# Designing a minibinder for a Rhizobium DUF4262 domain-containing protein

Target sequence: MHPQDRIKLKMIAEHGFCFNPVMANNTTLVYTAGLFRTFGHPEIFVMGHEAQHAFNLIGMVYHRIKAGDRFADAMVIDDLADNDLFAIRPMLQSSTDENSGLGQRLVGEFPAVQLFFSDENCLFPWDEGCDPRCKKLQTRLLEVVPEVPVRQLRSLKLN

Starting binder sequence: MIFEEFLDFLKDMLRKMIKEFSSKDDEDKRKQLVEILQGLNDGIDYKETMEKLYNFLRKFDNE

Structure prediction before any mutation:
């Protein structure tokens, strides 16, 4: 057994989860392993944050999950941090499997959600007009985002 | 309060890792982990400390 696996299994047993930081296309990615086994909650993926912010966000969500809150369906969170909006989107199982090999080695298959941050105008990557950096940091690896067809948008504007 | 509990989680993880890498062959890894733990205890540069932790974990999770 690898030393890191032993440590992570101890953290899962004692605290209910562990961190798994990875590099994904030159951006930061951190995900959890153990939340599903311990609390029946999907694992949390956070992408595009500086390390301190990613760890802090996971810590805040973990605290809420321990208290019985659930962030398992598509939703907006307006009470996680002051003056900031976040969103949850369920991940495709294929994206989860492709990006969590270590975590699944530790605890088996699990469902996951991605926690998204918003831009300065409270827009998320799937919103028209979202800051390009906010989009670039968060969307390509973990979720299929519904597209709004350009033809449909033009029709709405003309009417 | 919530931050302190989370900080304790991080320190517990670091202490477990330091014990695991206490062998002679892991001295460089152990020293890096001790530096990170000291940074959390000092609280002086949390951003830099957490970046070191992230990079350490990412590297050794793939070994």
């Amino acid at each position: 057994m690898h030393p890191q696996d032993r440590i992570k299994l101890k953290m899962i047993a004692e605290h209910g989860f562990c961190f798994n930081p990875v590099m994904a296309n030159n951006t930061t990615l951190v995900y959890t392993a153990g939340l599903f086994r311990t609390f029946g909650h999907p694992e949390i993926f956070v992408m595009g944050h500086e390390a301190q912010h990613a760890f802090n966000l996971i810590g805040m969500v973990y605290h809420r999950i321990k208290a019985g809150d659930r962030f398992a369906d598509a939703m907006v969170i307006d009470d996680l941090a002051d003056n900031d909006l976040f969103a949850i989107r369920p991940m495709l199982q294929s994206s989860t499997d492709e990006n969590s090999g270590l975590g699944q080695r530790l605890v088996g298959e699990f469902p996951a959600v991605q926690l998204f941050f918003s831009d300065e105008n409270c827009l998320f990557p799937w919103d028209e007009g979202c800051d390009p950096r906010c989009k670039k940091l968060q969307t390509r690896l973990l979720e299929v985002v519904p597209e709004v067809p350009v033809r449909q948008l033009r029709s709405l504007k003309l009417n | 309060m919530i931050f302190e509990e989370f900080l304790d989680f991080l320190k517990d993880m670091l202490r477990k890792m330091i014990k695991e890498f206490s062998s002679k062959d892991d001295e460089d890894k152990r020293k890096q982990l001790v530096e990170i733990l000291q940074g959390l205890n000092d609280g002086i540069d949390y951003k830099e400390t957490m970046e070191k932790l992230y990079n350490f974990l990412r590297k050794f999770d793939n070994e």

All structures and changes in binding described here are computed predictions, and none has been checked by measurement.

## Binder helices 1 and 3

Round 1. How do the binder edits L10I and D61N alter the interaction with the target?

Prediction: They leave it about the same. In helix 1, isoleucine takes over leucine's packing against target F19. In helix 3, N61 replaces a salt bridge to target K8 with hydrogen bonds to K8 and the backbone of target P21, which may compensate for the lost charge. The starting sequence remains the working design, the best so far and the basis for the next edits.

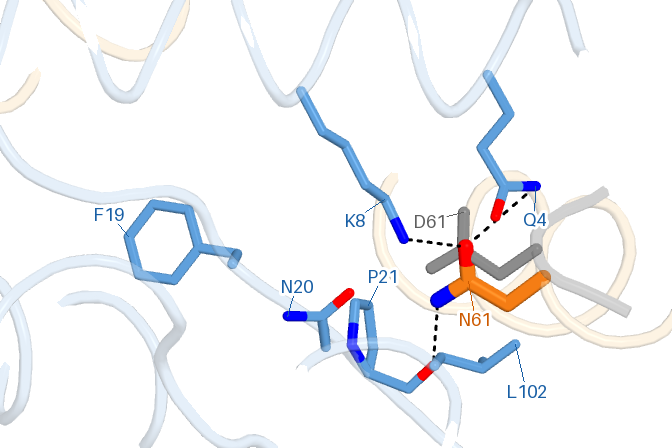
D61N near target K8, P21 and L102, with the old side chain in gray, the new one in orange and target residues in blue. Only one of the repeated predictions is pictured each time, with dashes for its possible hydrogen bonds; a bond that most other predictions lack is treated as absent in the text.

Round 2. Would a variant with D12Y and L57F bind better or worse than the working design?

Prediction: Much worse, and the model cannot place it reliably on the target. Binder D12 hydrogen-bonds to target H15, while binder L57 rests against target P21. Both edits bring in bulky rings, so crowding is plausible, but we cannot tell which is responsible.

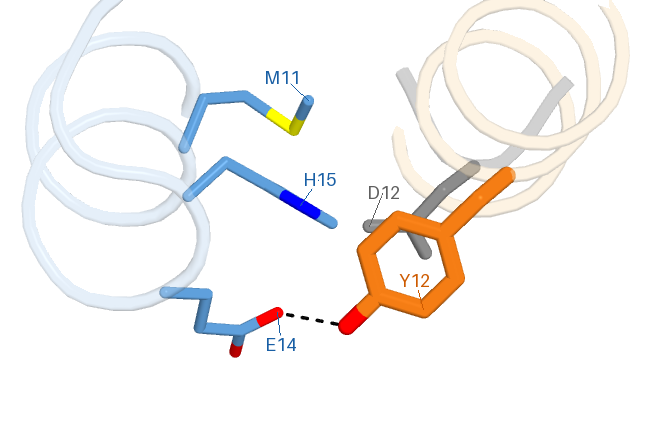
D12Y beside target M11, E14 and H15.

## Helix 3 and the surface around target P21

Round 3. Would one anticipate weaker binding from Y54H?

Prediction: Yes, weaker binding is anticipated, with no dependable bound arrangement. Binder Y54 sits among target P21, T28, V30, A51 and F55, and hydrogen-bonds to the backbone of target V22. Histidine is smaller and more polar, and probably fills this largely nonpolar site poorly.

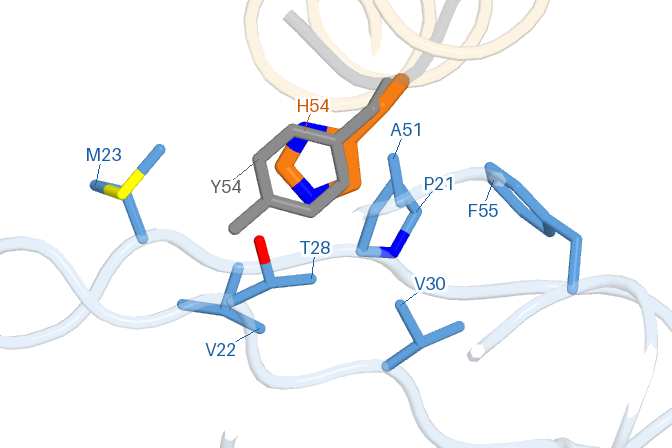
Y54H among target P21, V22, T28, V30, A51 and F55.

Round 4. Is R58Q an upgrade?

Prediction: More of a sidegrade, and it is not kept. Binder Q58 lies against target P21, V22 and M23 just as arginine does. This suggests that the position works through packing along the side chain and can do without a positive charge.

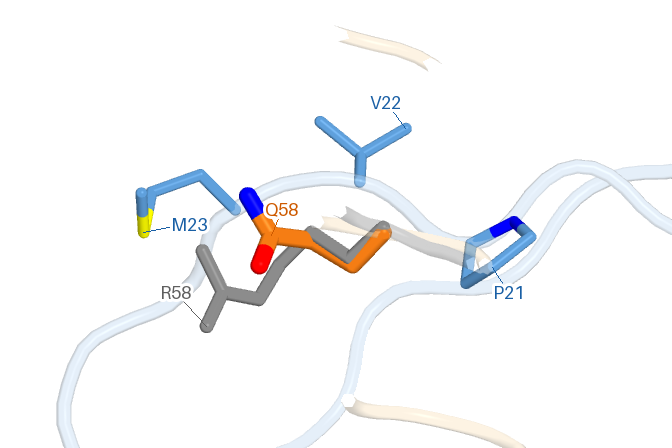
R58Q against target P21, V22 and M23.

Round 5. Do L57I and D61K together improve or worsen binding?

Prediction: They worsen it greatly, leaving the binder's placement uncertain. Binder D61 pairs with target K8, so a lysine here would turn attraction into repulsion. Isoleucine also branches closer to the backbone than leucine and may fit differently against target P21. The two effects cannot be separated.

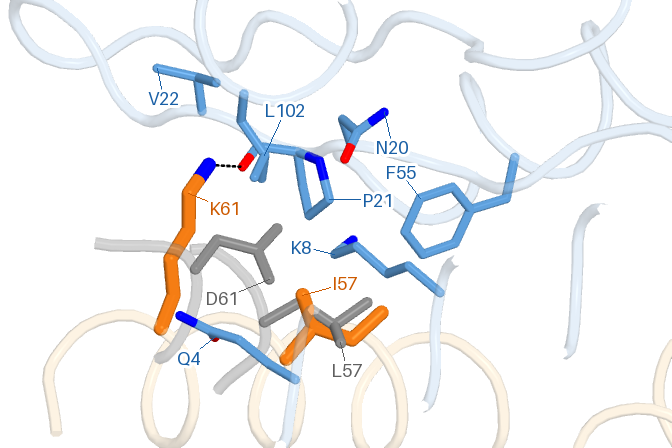
D61K and L57I near target Q4, K8, P21 and F55.

## Target helices and the binder's N-terminus

Round 6. What do D12K, E20L and E63D do to the interaction?

Prediction: They diminish it. Binder K12 only grazes target H15, losing aspartate's hydrogen bond. Binder L20 still contacts target P3 and I7 but gives up the salt bridge to target R6. Binder position 63 remains marginal with either acid. The lost polar contacts may outweigh any benefit of removing D12's negative charge from beside target E14.

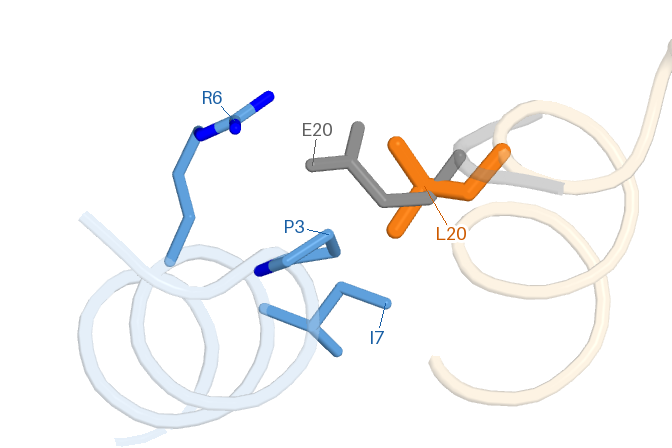
E20L beside target P3, R6 and I7.

Round 7. If we ordered the variant with I2T and L57M, should we expect better or worse binding?

Prediction: Neither; it is about the same, and the working design stands. In the binder's N-terminal loop, T2 loses isoleucine's contact with target H63, while binder M1 picks up target Y62 and H63. The flexible M57 reaches target F19 as well as P21. Gains and losses may cancel.

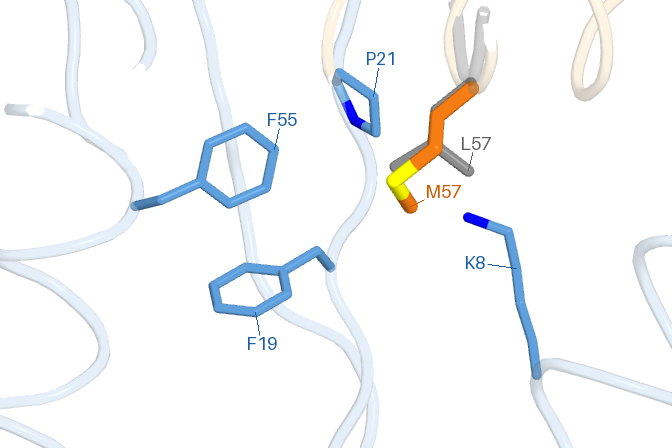
L57M near target F19, P21 and F55.

Round 8. Should we expect I2T with E51R to bind less well than the working design?

Prediction: Yes, binding is expected to weaken. Binder T2 again has no lasting hold on the target, and binder position 51 in helix 3 merely brushes target A51 with either side chain. Since I2T is tolerated alongside L57M, either E51R is costly or L57M masks a cost of I2T. The contacts do not settle it.

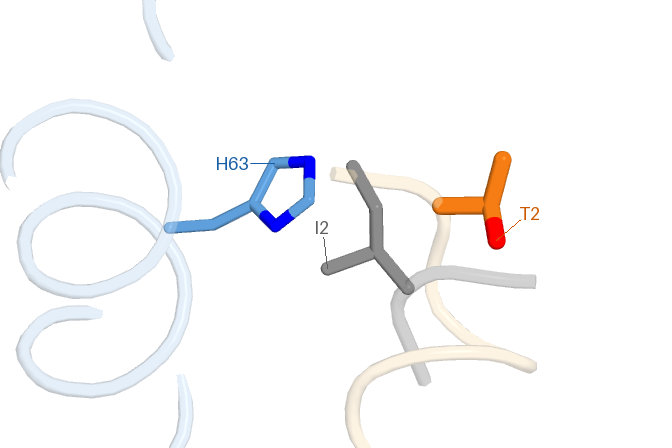
I2T near target H63.

Round 9. Does F3P count as an upgrade?

Prediction: Yes, an upgrade, and it enters the working design. Binder F3 hardly reaches target N56, whereas proline settles against target G59 and M60. Binder F6 gains contact with target F17 and I58, and binder M13 with target F19, although binder I2 leaves target H63 and binder K47 leaves target Q52. Proline restricts the backbone and often suits the start of a helix, so it may help seat helix 1.

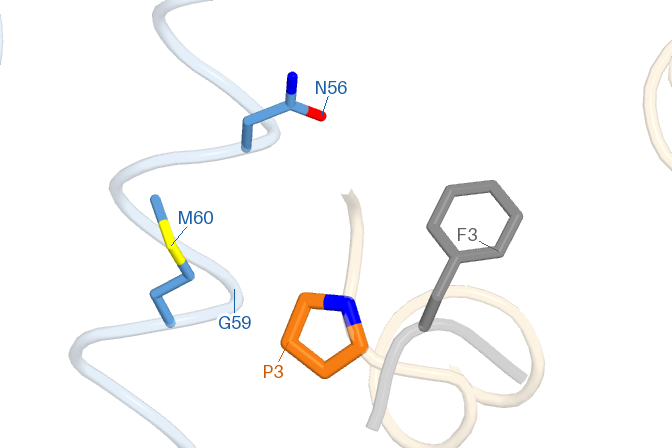
F3P beside target N56, G59 and M60.

## The nonpolar face around target F19 and F55

Round 10. Can we tell whether F6Y with E20L helps or harms binding?

Prediction: The pair harms it severely. Binder Y6 adds a hydrogen bond to the backbone of target F55 but loses phenylalanine's packing with target F17 and I58. Binder P3 also comes away from target G59 and M60. The hydroxyl may push the ring out of its seat, though E20L again removes the salt bridge to target R6 and could share the cost.

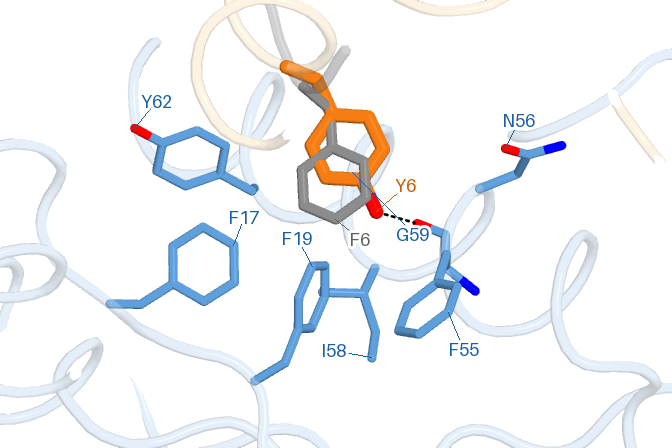
F6Y among target F17, F19, F55, I58 and G59.

Round 11. How does the interaction respond to E20D, Y54T and R58W?

Prediction: It is greatly diminished. Binder T54 retains target A51 and F55 but no longer reaches P21, T28, V30 or the V22 backbone. Binder D20 keeps the salt bridge to target R6 while losing target P3, and W58 contacts target V22 and M23 as arginine does. Given round 3, losing the large ring at 54 is the likeliest cause, though it is not isolated here.

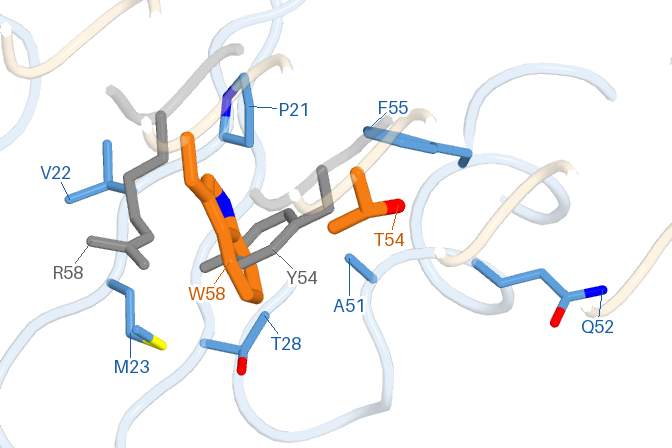
Y54T and R58W near target P21, V22, M23, T28, A51 and F55.

Round 12. Would the variant with F9V, L53I and R58D bind better or worse?

Prediction: Far worse, with no trustworthy model of the complex. Binder F9 spans target M11, H15, F17 and F19, a surface valine is probably too small to cover. L53I reshapes a contact with target F55, and R58D puts a short acid beside the nonpolar target V22 and M23. Any of these could contribute.

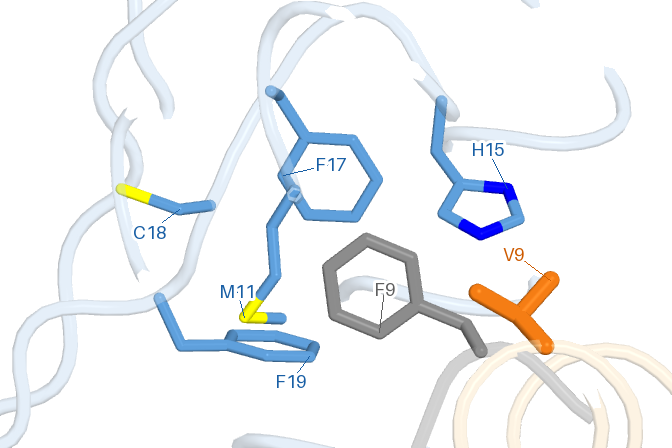
F9V beside target M11, H15, F17 and F19.

Round 13. Would one anticipate a loss of binding from I2V, Y46E and Y54F?

Prediction: No, better binding is anticipated, and all three join the working design. Binder F54 keeps tyrosine's packing partners without the hydrogen bond to target V22, suggesting that the ring matters more than the hydroxyl. Binder V2 now lies against target F55 and N56. In helix 3, E46 hydrogen-bonds to target Q52 where tyrosine bonded to target N56. The gain belongs to the set as a whole.

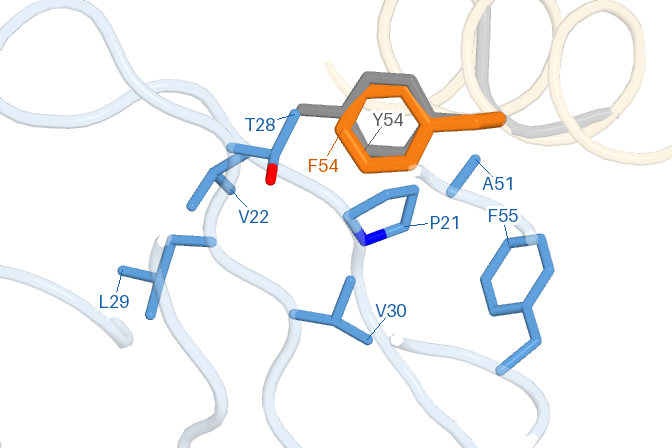
Y54F among target P21, V22, T28, V30, A51 and F55.

## Target P3 to E14 and the flanks of the interface

Round 14. Is E20Y with L57A an upgrade?

Prediction: Yes, and both edits are carried forward. Binder Y20 keeps target P3 but gives up target I7 and the R6 salt bridge, so that bridge appears dispensable here. Binder A57 keeps target P21 and releases F19. Meanwhile, binder K16 and F60 gain target I7 as binder M17 leaves it, and binder D61 forms a backbone hydrogen bond with target Q4. The small alanine may let helix 3 settle differently, but neither edit is tested alone.

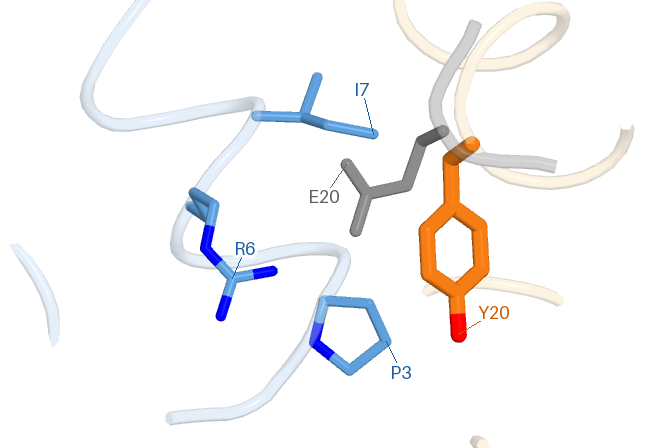
E20Y near target P3, R6 and I7.

Round 15. Do M1F and D61K strengthen or weaken binding?

Prediction: They weaken it sharply, and the bound position becomes unclear. Binder M1 makes only a glancing contact with target N56, whereas binder D61 engages target Q4, K8 and L102. Both variants carrying D61K fare very poorly, which points toward repulsion from target K8, though each includes a second edit.

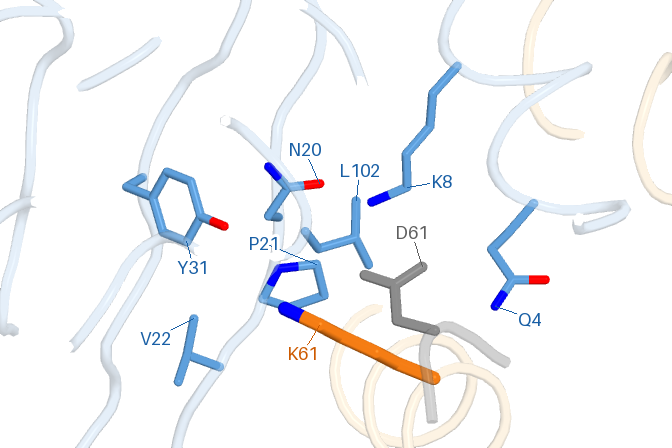
D61K near target Q4, K8 and L102, with the variant laid onto the earlier design's pose.

Round 16. How do L10I, K16L and R58V change the interaction?

Prediction: They reduce it substantially. Binder L16 preserves packing with target I7, K10 and M11 but cannot form lysine's salt bridge to target E14. Binder V58 falls short of target M23, and binder I10 scarcely meets target F19. L10I is tolerated in round 1, so the other edits are stronger suspects, although the surrounding design has changed since then.

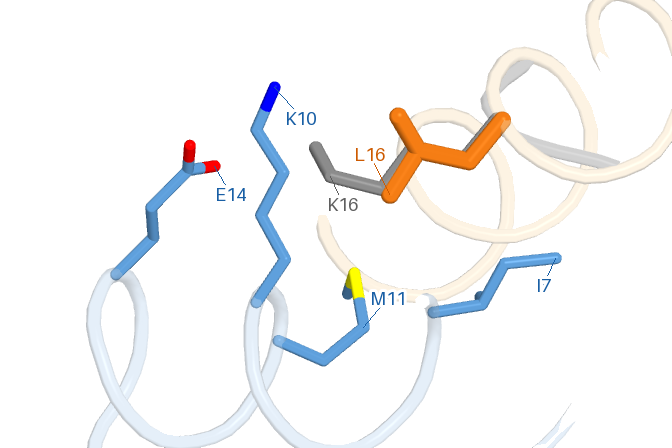
K16L beside target I7, K10, M11 and E14.

Round 17. Would an E5K variant bind better or worse than the working design?

Prediction: Worse; binding drops. Near the start of helix 1, binder E5 lies against target Y62, hydrogen-bonds to target H63 and forms a salt bridge with target K66. Lysine retains only a faint contact with H63, probably because the reversed charge is repelled by K66.

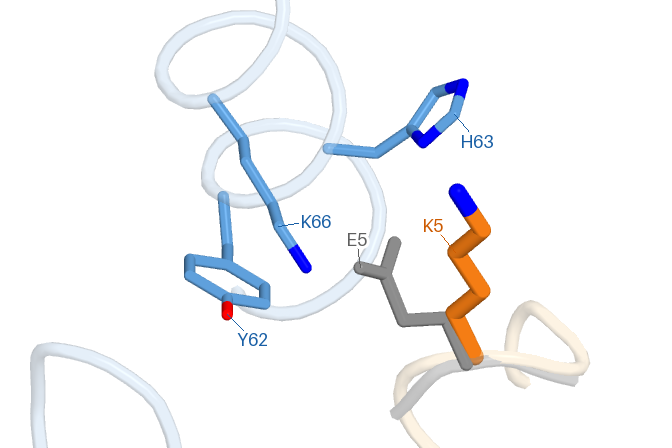
E5K near target Y62, H63 and K66.

## What this target wants from a binder

The best design overall comes from round 14 and carries I2V, F3P, E20Y, Y46E, Y54F and L57A. Its interface is modelled with confidence, and it is predicted to bind far better than the starting design.

Final binder sequence: MVPEEFLDFLKDMLRKMIKYFSSKDDEDKRKQLVEILQGLNDGIDEKETMEKLFNFARKFDNE

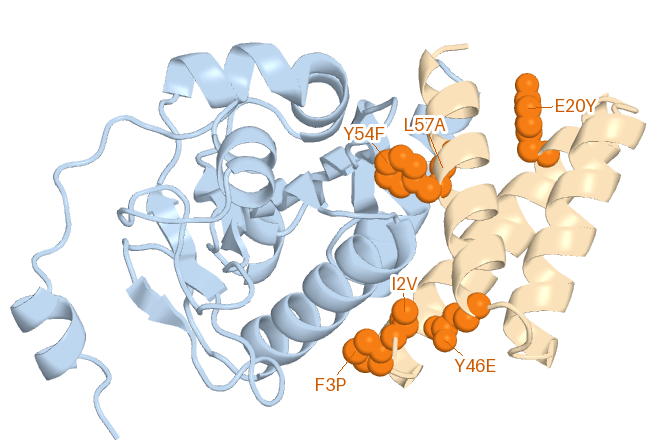
The whole final complex, with the target in pale blue, the binder in pale orange and side chains that differ from the start as orange spheres.

The predictions favor large nonpolar rings at the center of the interface. Binder F6 covers target F17, F19, F55, I58 and G59, binder F9 covers the patch around target M11, H15 and F19, and binder F54 sits between target P21 and F55. Binder L10, M13, M50 and L53 add packing around them. Proline at binder position 3, against target G59 and M60, is the only edit shown to help on its own.

Around that center, the predictions favor complementary polar groups: binder E5 for target K66, D61 for target K8, K16 for target E14 and D12 for a hydrogen bond to target H15. Neutral asparagine also appears acceptable at 61. Binder position 58 seems to suit a long, slender side chain such as arginine or glutamine. Alanine at 57 and tyrosine at 20 are favored as a pair, as are the edits at 2, 46 and 54 as a group.

The clearest things to avoid are lysine at binder position 5 and histidine at 54. With less certainty, because they come only in combinations, the predictions also disfavor lysine at 61, tyrosine at 6, small side chains at 9 or 54, phenylalanine or isoleucine at 57, and removing the polar contacts at 12 or 16.